Designing a minibinder against an Enterococcus durans LytTR family protein

The target is a LytTR family DNA-binding domain-containing protein from Enterococcus durans.

Target sequence: MPISKILFFESSHKSHRVEVHLKNRQFEIYGKLSDVVKMHPTFITSHKSFVVNIKNVRSVNTKERIVTFVNGETCYISHRFQKNLLSQLDSHH

Starting binder sequence: MDEEKINELISRLFEAQIAYNQGKISKEEFEKRVAKIAELAVDLVDLDQIEELQKIMDKVAKKYGISAEEKQKLFIKFLLELLAARQ

Backbone model:
Amino acid sequence: MPISKILFFESSHKSHRVEVHLKNRQFEIYGKLSDVVKMHPTFITSHKSFVVNIKNVRSVNTKERIVTFVNGETCYISHRFQKNLLSQLDSHH
Amino acid sequence: MDEEKINELISRLFEAQIAYNQGKISKEEFEKRVAKIAELAVDLVDLDQIEELQKIMDKVAKKYGISAEEKQKLFIKFLLELLAARQ
Repeated sequence: MPISKILFFESSHKSHRVEVHLKNRQFEIYGKLSDVVKMHPTFITSHKSFVVNIKNVRSVNTKERIVTFVNGETCYISHRFQKNLLSQLDSHH
Repeated sequence: MDEEKINELISRLFEAQIAYNQGKISKEEFEKRVAKIAELAVDLVDLDQIEELQKIMDKVAKKYGISAEEKQKLFIKFLLELLAARQ
């Protein structure tokens, strides 16, 4: 289960960098969200700037469009990706 | 970090990738080799050094003629195993 420590990935359009968010720290790699999203079925796009690991999602607030992770960190859901994310969460919960 | 030992481990990653591409080893054997190499590397690379590790992989990849796309997939696979090996 090598992916349990990752909460989510975050991109910057200008830098071609991806931040990897772990429970207690973060680090950067060179690349794009498309490099990471295909690497594991629990990596699901929530927003143009975020790919979440649904194994570490605690809750989703659809009114505020916020994903909350097991450590209390948050990221956003965009309208475009909300339906698929919720469907994938139902499948894995 | 011990760059000489890291270069050796990264070379083994690319050799495993090539063996897999050639059908000489199964997907399961390839994944086991990546996980073992990550286990050997885990104490040699701190999370603050992951960008440096990626730069070393870029240099070594040139020797093996691996496409940029395939190298990036291997890097992400290795990174995931490295994170799993950390306690």

All structures and binding effects described here are computed predictions, and none has been measured.

1. The first variant combines K32R in binder helix 2 with M57Q in helix 3. Neither original residue keeps steady contact with the target. The pair is predicted to be strongly deleterious, leaving no reliable binding arrangement. Contacts do not explain this, though the binder's own fold might be disturbed.

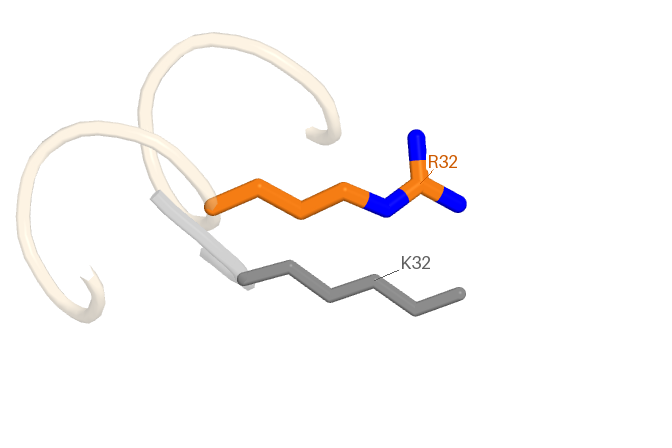
K32R, with no target residue near enough to draw; close-ups show old side chains in gray, new ones in orange and target residues in blue. In every panel, a dashed line is a polar contact in that particular model; the text goes by what most predictions agree on, which may be fewer bonds.

2. D48Y, L79D and A84K alter a loop aspartate that forms a salt bridge with target Arg25, and helix 4 residues resting on target Phe27 and Pro2, respectively. The calculation heavily disfavors the variant and cannot place it confidently. Losing the charge pair or bringing charges against nonpolar surface could each be responsible.

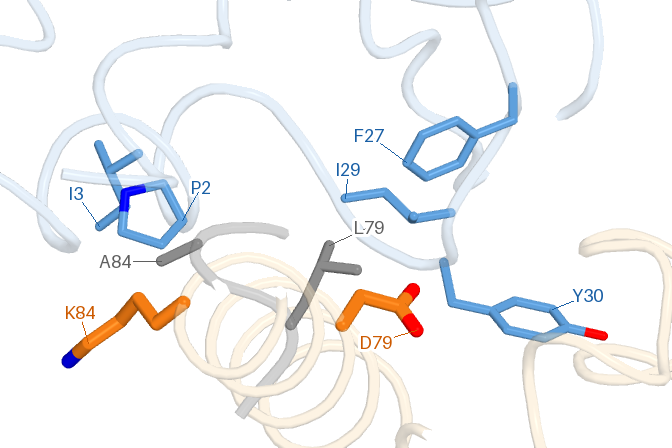
L79D and A84K, with target Pro2, Ile3, Phe27, Ile29 and Tyr30.

3. L80I replaces a helix 4 leucine lying against target Ile3 and Phe43. It scores far below the current lead, still the starting design. Isoleucine keeps those partners and adds target Met39, but contacts shift elsewhere, and binder Glu51 loses its salt bridge to target Arg17. Branching nearer the backbone probably alters how the helix sits.

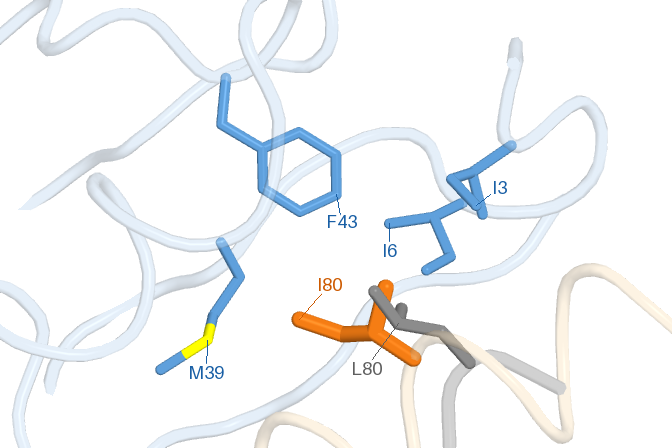
L80I, with target Ile3, Ile6, Met39 and Phe43.

4. Q54E changes a helix 3 glutamine that leans on target Tyr30 and hydrogen bonds to its backbone. The replacement is predicted to be severely damaging, and no dependable complex emerges. Glutamate has nearly the same shape but cannot donate a hydrogen bond when charged, suggesting that the amide matters.

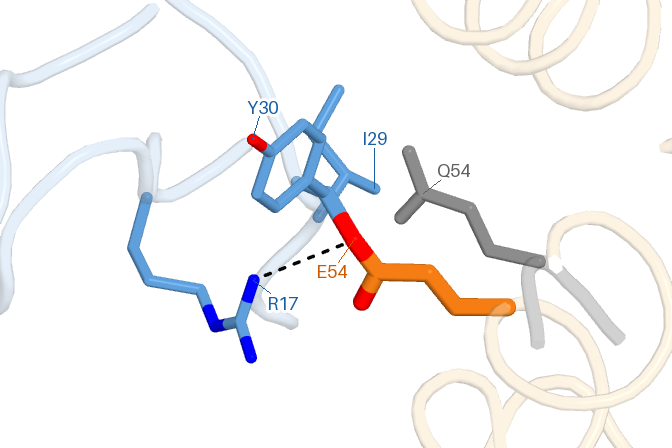
Q54E, with target Arg17, Ile29 and Tyr30.

5. Q54H revisits that glutamine, together with E81R and A84G in helix 4, where Glu81 grazes target Pro2 and Ala84 rests against it. The combination is computed to be highly unfavorable. His54 contacts target Ile29 and Tyr30 without the backbone hydrogen bond, and binder Gln72 loses its bonds to target Tyr30 and Asp35. Arg81 brushes target Met1 and Gly84 bonds backbone to backbone with Pro2, apparently too little to compensate.

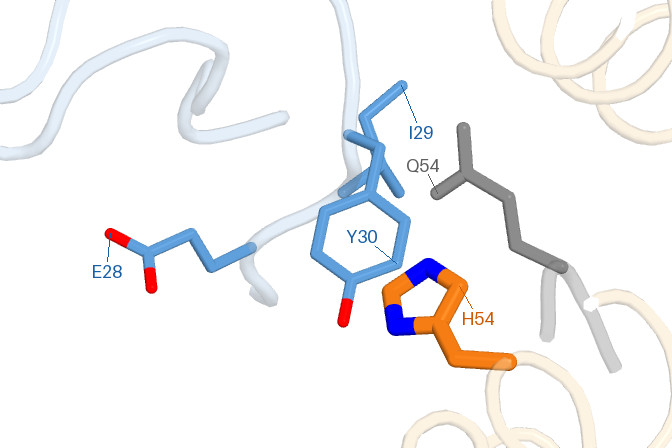
Q54H, with target Glu28, Ile29 and Tyr30.

6. K73A shortens a helix 4 lysine in glancing contact with target Lys38 and Met39. This is predicted to be neutral, and the current lead stays. Alanine still skims Met39, so the long charged side chain seems dispensable.

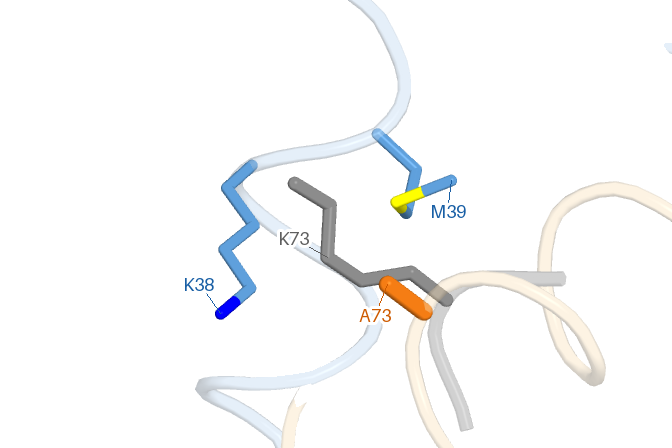
K73A, with target Lys38 and Met39.

7. Q49E places an acid at a binder loop position without lasting target contact. The replacement is predicted to be tolerated but offers no gain, and is not kept. Glu49 also finds no partner, while neighboring Asp48 loses its salt bridge to target Arg25, which may therefore be inessential.

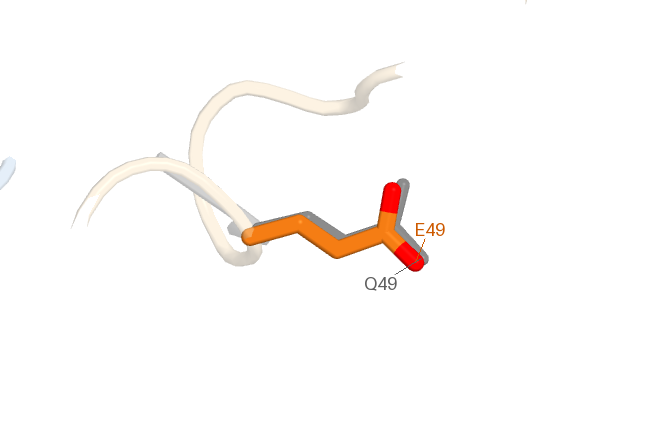
Q49E, with no target residue near enough to draw.

8. K63E reverses the charge of a helix 3 residue that does not steadily engage the target. The variant is favored by the calculation and becomes the current lead. Glu63 likewise stays clear of the target, so contacts offer no explanation; an effect on overall charge or helix stability is possible.

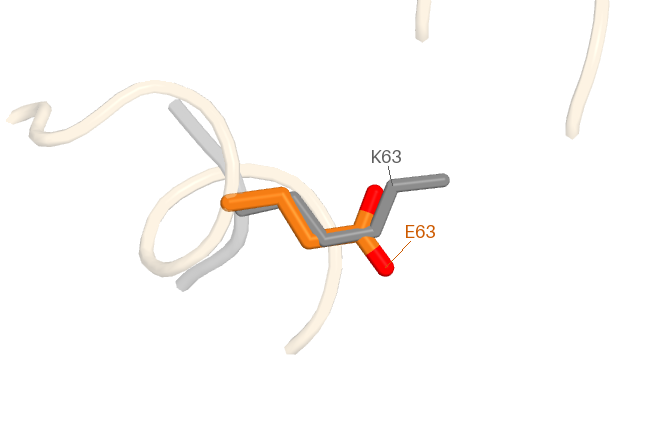
K63E, with no target residue near enough to draw.

9. I50V and I76V trim isoleucines in helices 3 and 4 that sit against target Phe27 and Met39, respectively. Together they score far below the current lead, with no trustworthy docking. Each removes just one carbon, hinting that at least one site needs a snug nonpolar fit.

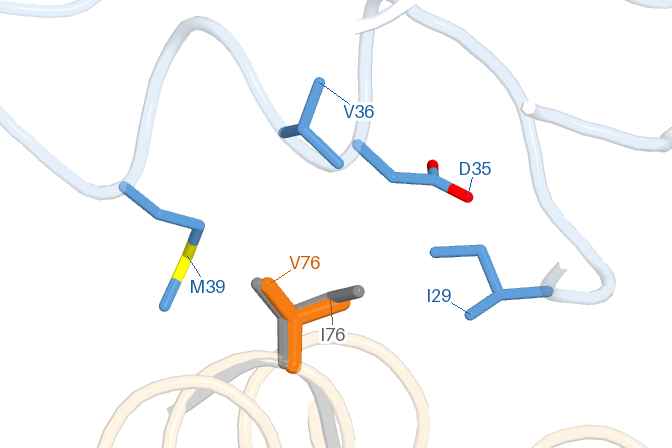
I76V, overlaid on the current lead's pose, with target Ile29, Asp35, Val36 and Met39.

10. L80K, L83W and Q87E reshape the binder's C-terminal end. Leu80 meets target Ile3 and Phe43, Leu83 nestles among target Ile6, Leu22 and Phe27, and Gln87 brushes target Lys5. The set is predicted to be very damaging, and its placement is uncertain. Lysine's charge and tryptophan's bulk are both plausible misfits for this hydrophobic patch.

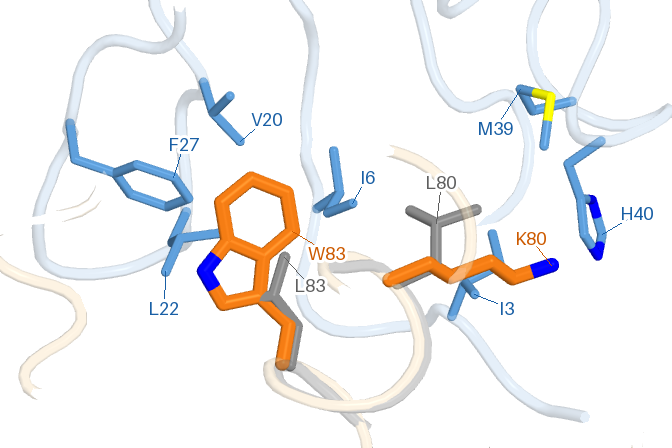
L83W and L80K, overlaid on the current lead's pose, with target residues including Ile3, Ile6, Leu22 and Phe27.

11. I50M and Q54A replace helix 3 residues contacting target Phe27 and Tyr30, respectively. The calculation strongly disfavors the pair and settles on no convincing complex. Alanine cannot supply the glutamine's hydrogen bond, which may be reason enough; methionine's share is unknown.

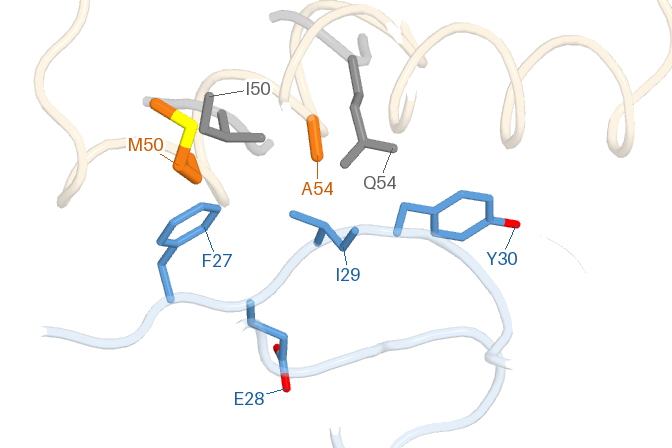
I50M and Q54A, with target Phe27, Glu28, Ile29 and Tyr30.

12. L80I returns, now alongside the retained K63E, again replacing the leucine beside target Ile3 and Phe43. It is computed to be highly unfavorable, this time without a reliable binding arrangement. The agreement across both backgrounds suggests that this site needs the right shape as well as hydrophobicity.

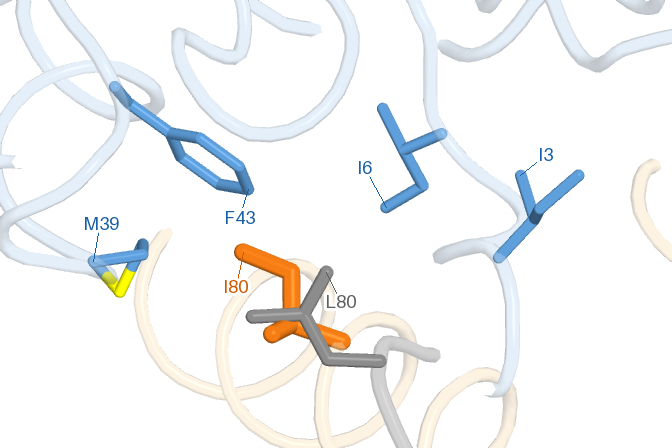
L80I, with target Ile3, Ile6, Met39 and Phe43.

13. L47H alters a loop leucine lying against target Arg25 and Phe27. The variant scores far below the current lead and cannot be positioned with confidence. A flat, polar imidazole probably covers the phenyl ring and the arginine's hydrocarbon stem less well than leucine.

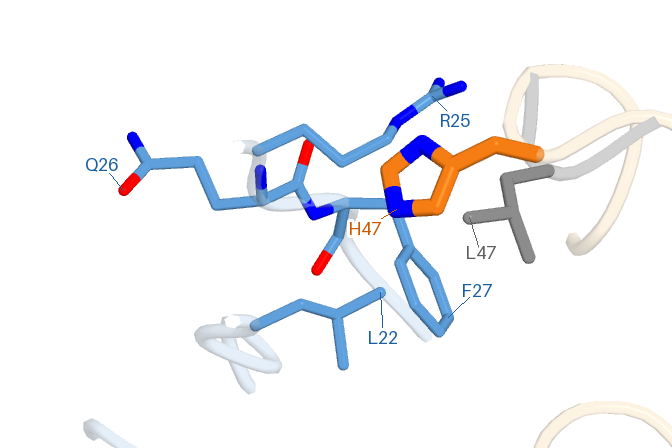
L47H, overlaid on the current lead's pose, with target Leu22, Arg25, Gln26 and Phe27.

14. L83P and A84V fall near the end of helix 4. Leu83 contacts target Ile6, Leu22 and Phe27 and hydrogen bonds through the backbone to target Lys5, while Ala84 now only grazes Pro2 and Lys5. The pair is predicted to be severely deleterious, yielding no credible docking. Proline would likely distort the helix and surrender nonpolar contact, though valine may also contribute.

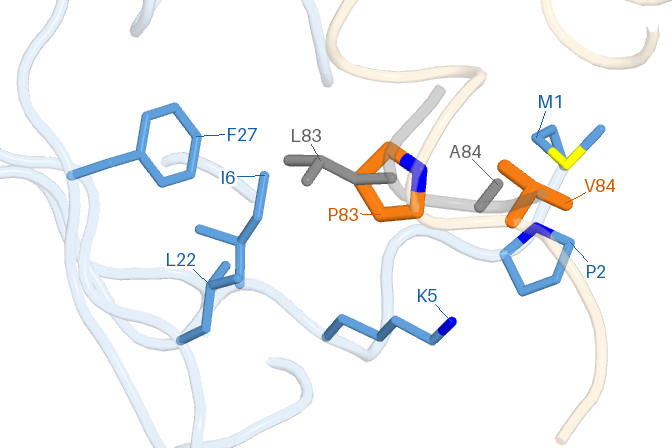
L83P and A84V, overlaid on the current lead's pose, with target residues including Pro2, Lys5, Ile6, Leu22 and Phe27.

15. E51A removes the helix 3 glutamate paired with target Arg17, while K73A again shortens the lysine skimming target Lys38 and Met39. The combination is predicted to be beneficial and becomes the current lead. Binder Ala51 and Lys55 now both contact target Tyr30. Since K73A alone was neutral earlier, E51A is the likelier cause. The new packing, or removing an acid that started out near target Glu28, may outweigh the lost salt bridge.

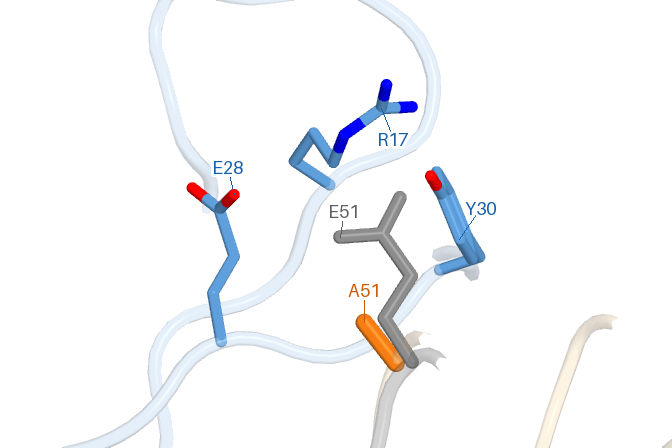
E51A, with target Arg17, Glu28 and Tyr30.

16. A51Q replaces the new alanine beside target Tyr30. It comes with Y64L, at a helix 3 site without steady target contact, and E69D, at a helix 4 residue that now just grazes target Lys38. The variant is predicted to be advantageous, and all three replacements enter the current lead. Gln51 hydrogen bonds to target Glu28 and lies along Glu28, Ile29 and Tyr30, while Leu64 and Asp69 make no persistent contact. A neutral amide plausibly suits the acidic neighbor, but its effect is not isolated.

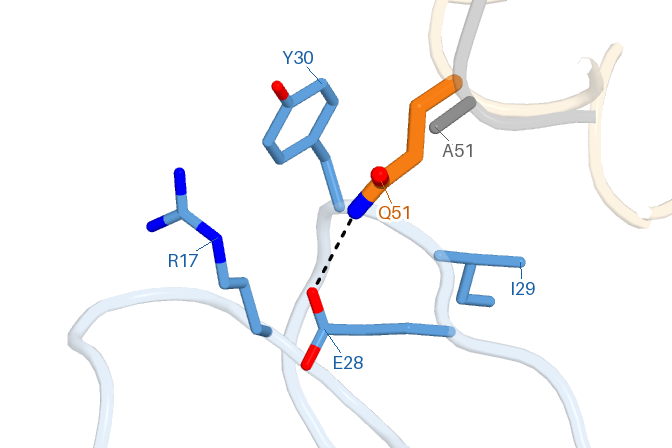
A51Q, with target Arg17, Glu28, Ile29 and Tyr30.

17. Q54V replaces the glutamine that now rests on target Ile29 and Tyr30 and still bonds to the Tyr30 backbone. The calculation heavily disfavors it and finds no dependable complex. Valine is short and nonpolar, so a lost hydrogen bond again fits, as with the other replacements here.

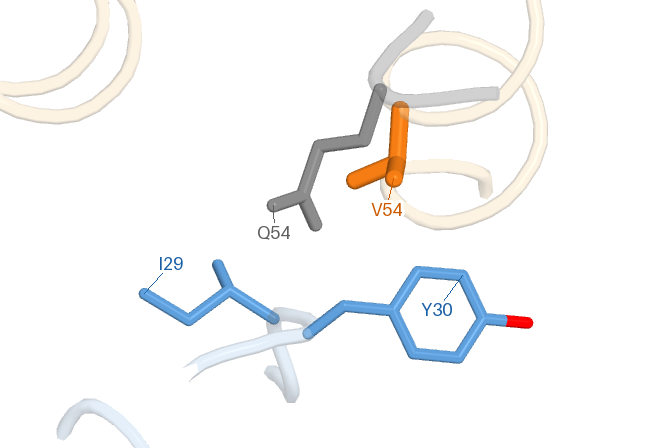
Q54V, overlaid on the current lead's pose, with target Ile29 and Tyr30.

The best design is variant 16, carrying E51Q, K63E, Y64L, E69D and K73A. It scores far above the starting design, with a confidently predicted interface.

Final binder sequence: MDEEKINELISRLFEAQIAYNQGKISKEEFEKRVAKIAELAVDLVDLDQIQELQKIMDKVAKELGISADEKQALFIKFLLELLAARQ

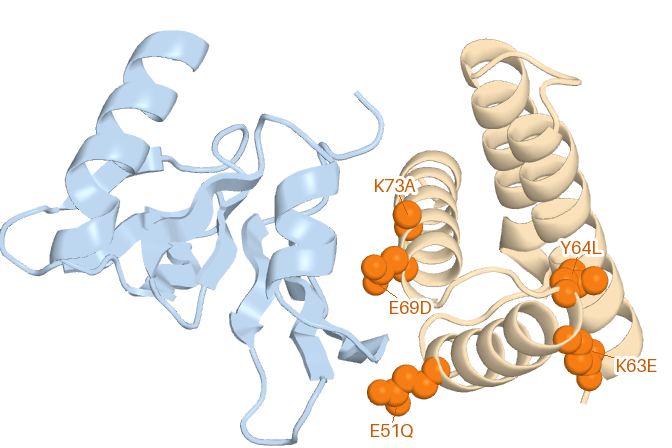
The final complex, with the target pale blue, the binder pale orange and side chains that differ from the start as orange spheres.

The predictions favor a closely fitted nonpolar face. Binder Leu47, Ile50, Leu79 and Leu83 surround target Phe27, while Phe75 meets target Ile29, Ile76 meets Met39, and Leu80 meets Ile3 and Phe43. Leucine is preferred over histidine at binder position 47 and over isoleucine at 80. Variants that bring charge, extra bulk, shorter side chains or proline to this face are also disfavored, although those replacements came in combinations.

Beside that face, the predictions favor neutral amides along target residues 28 to 30. Binder Gln54 bonds to the Tyr30 backbone, and every variant replacing it scores far lower. Gln72, never replaced, bonds to that backbone and to target Asp35. Gln51 bonds to target Glu28, at a position where glutamate seems best avoided. Salt bridges appear less important than these hydrogen bonds and the nonpolar fit, and peripheral binder positions 49, 63 and 73 are predicted to leave room for change.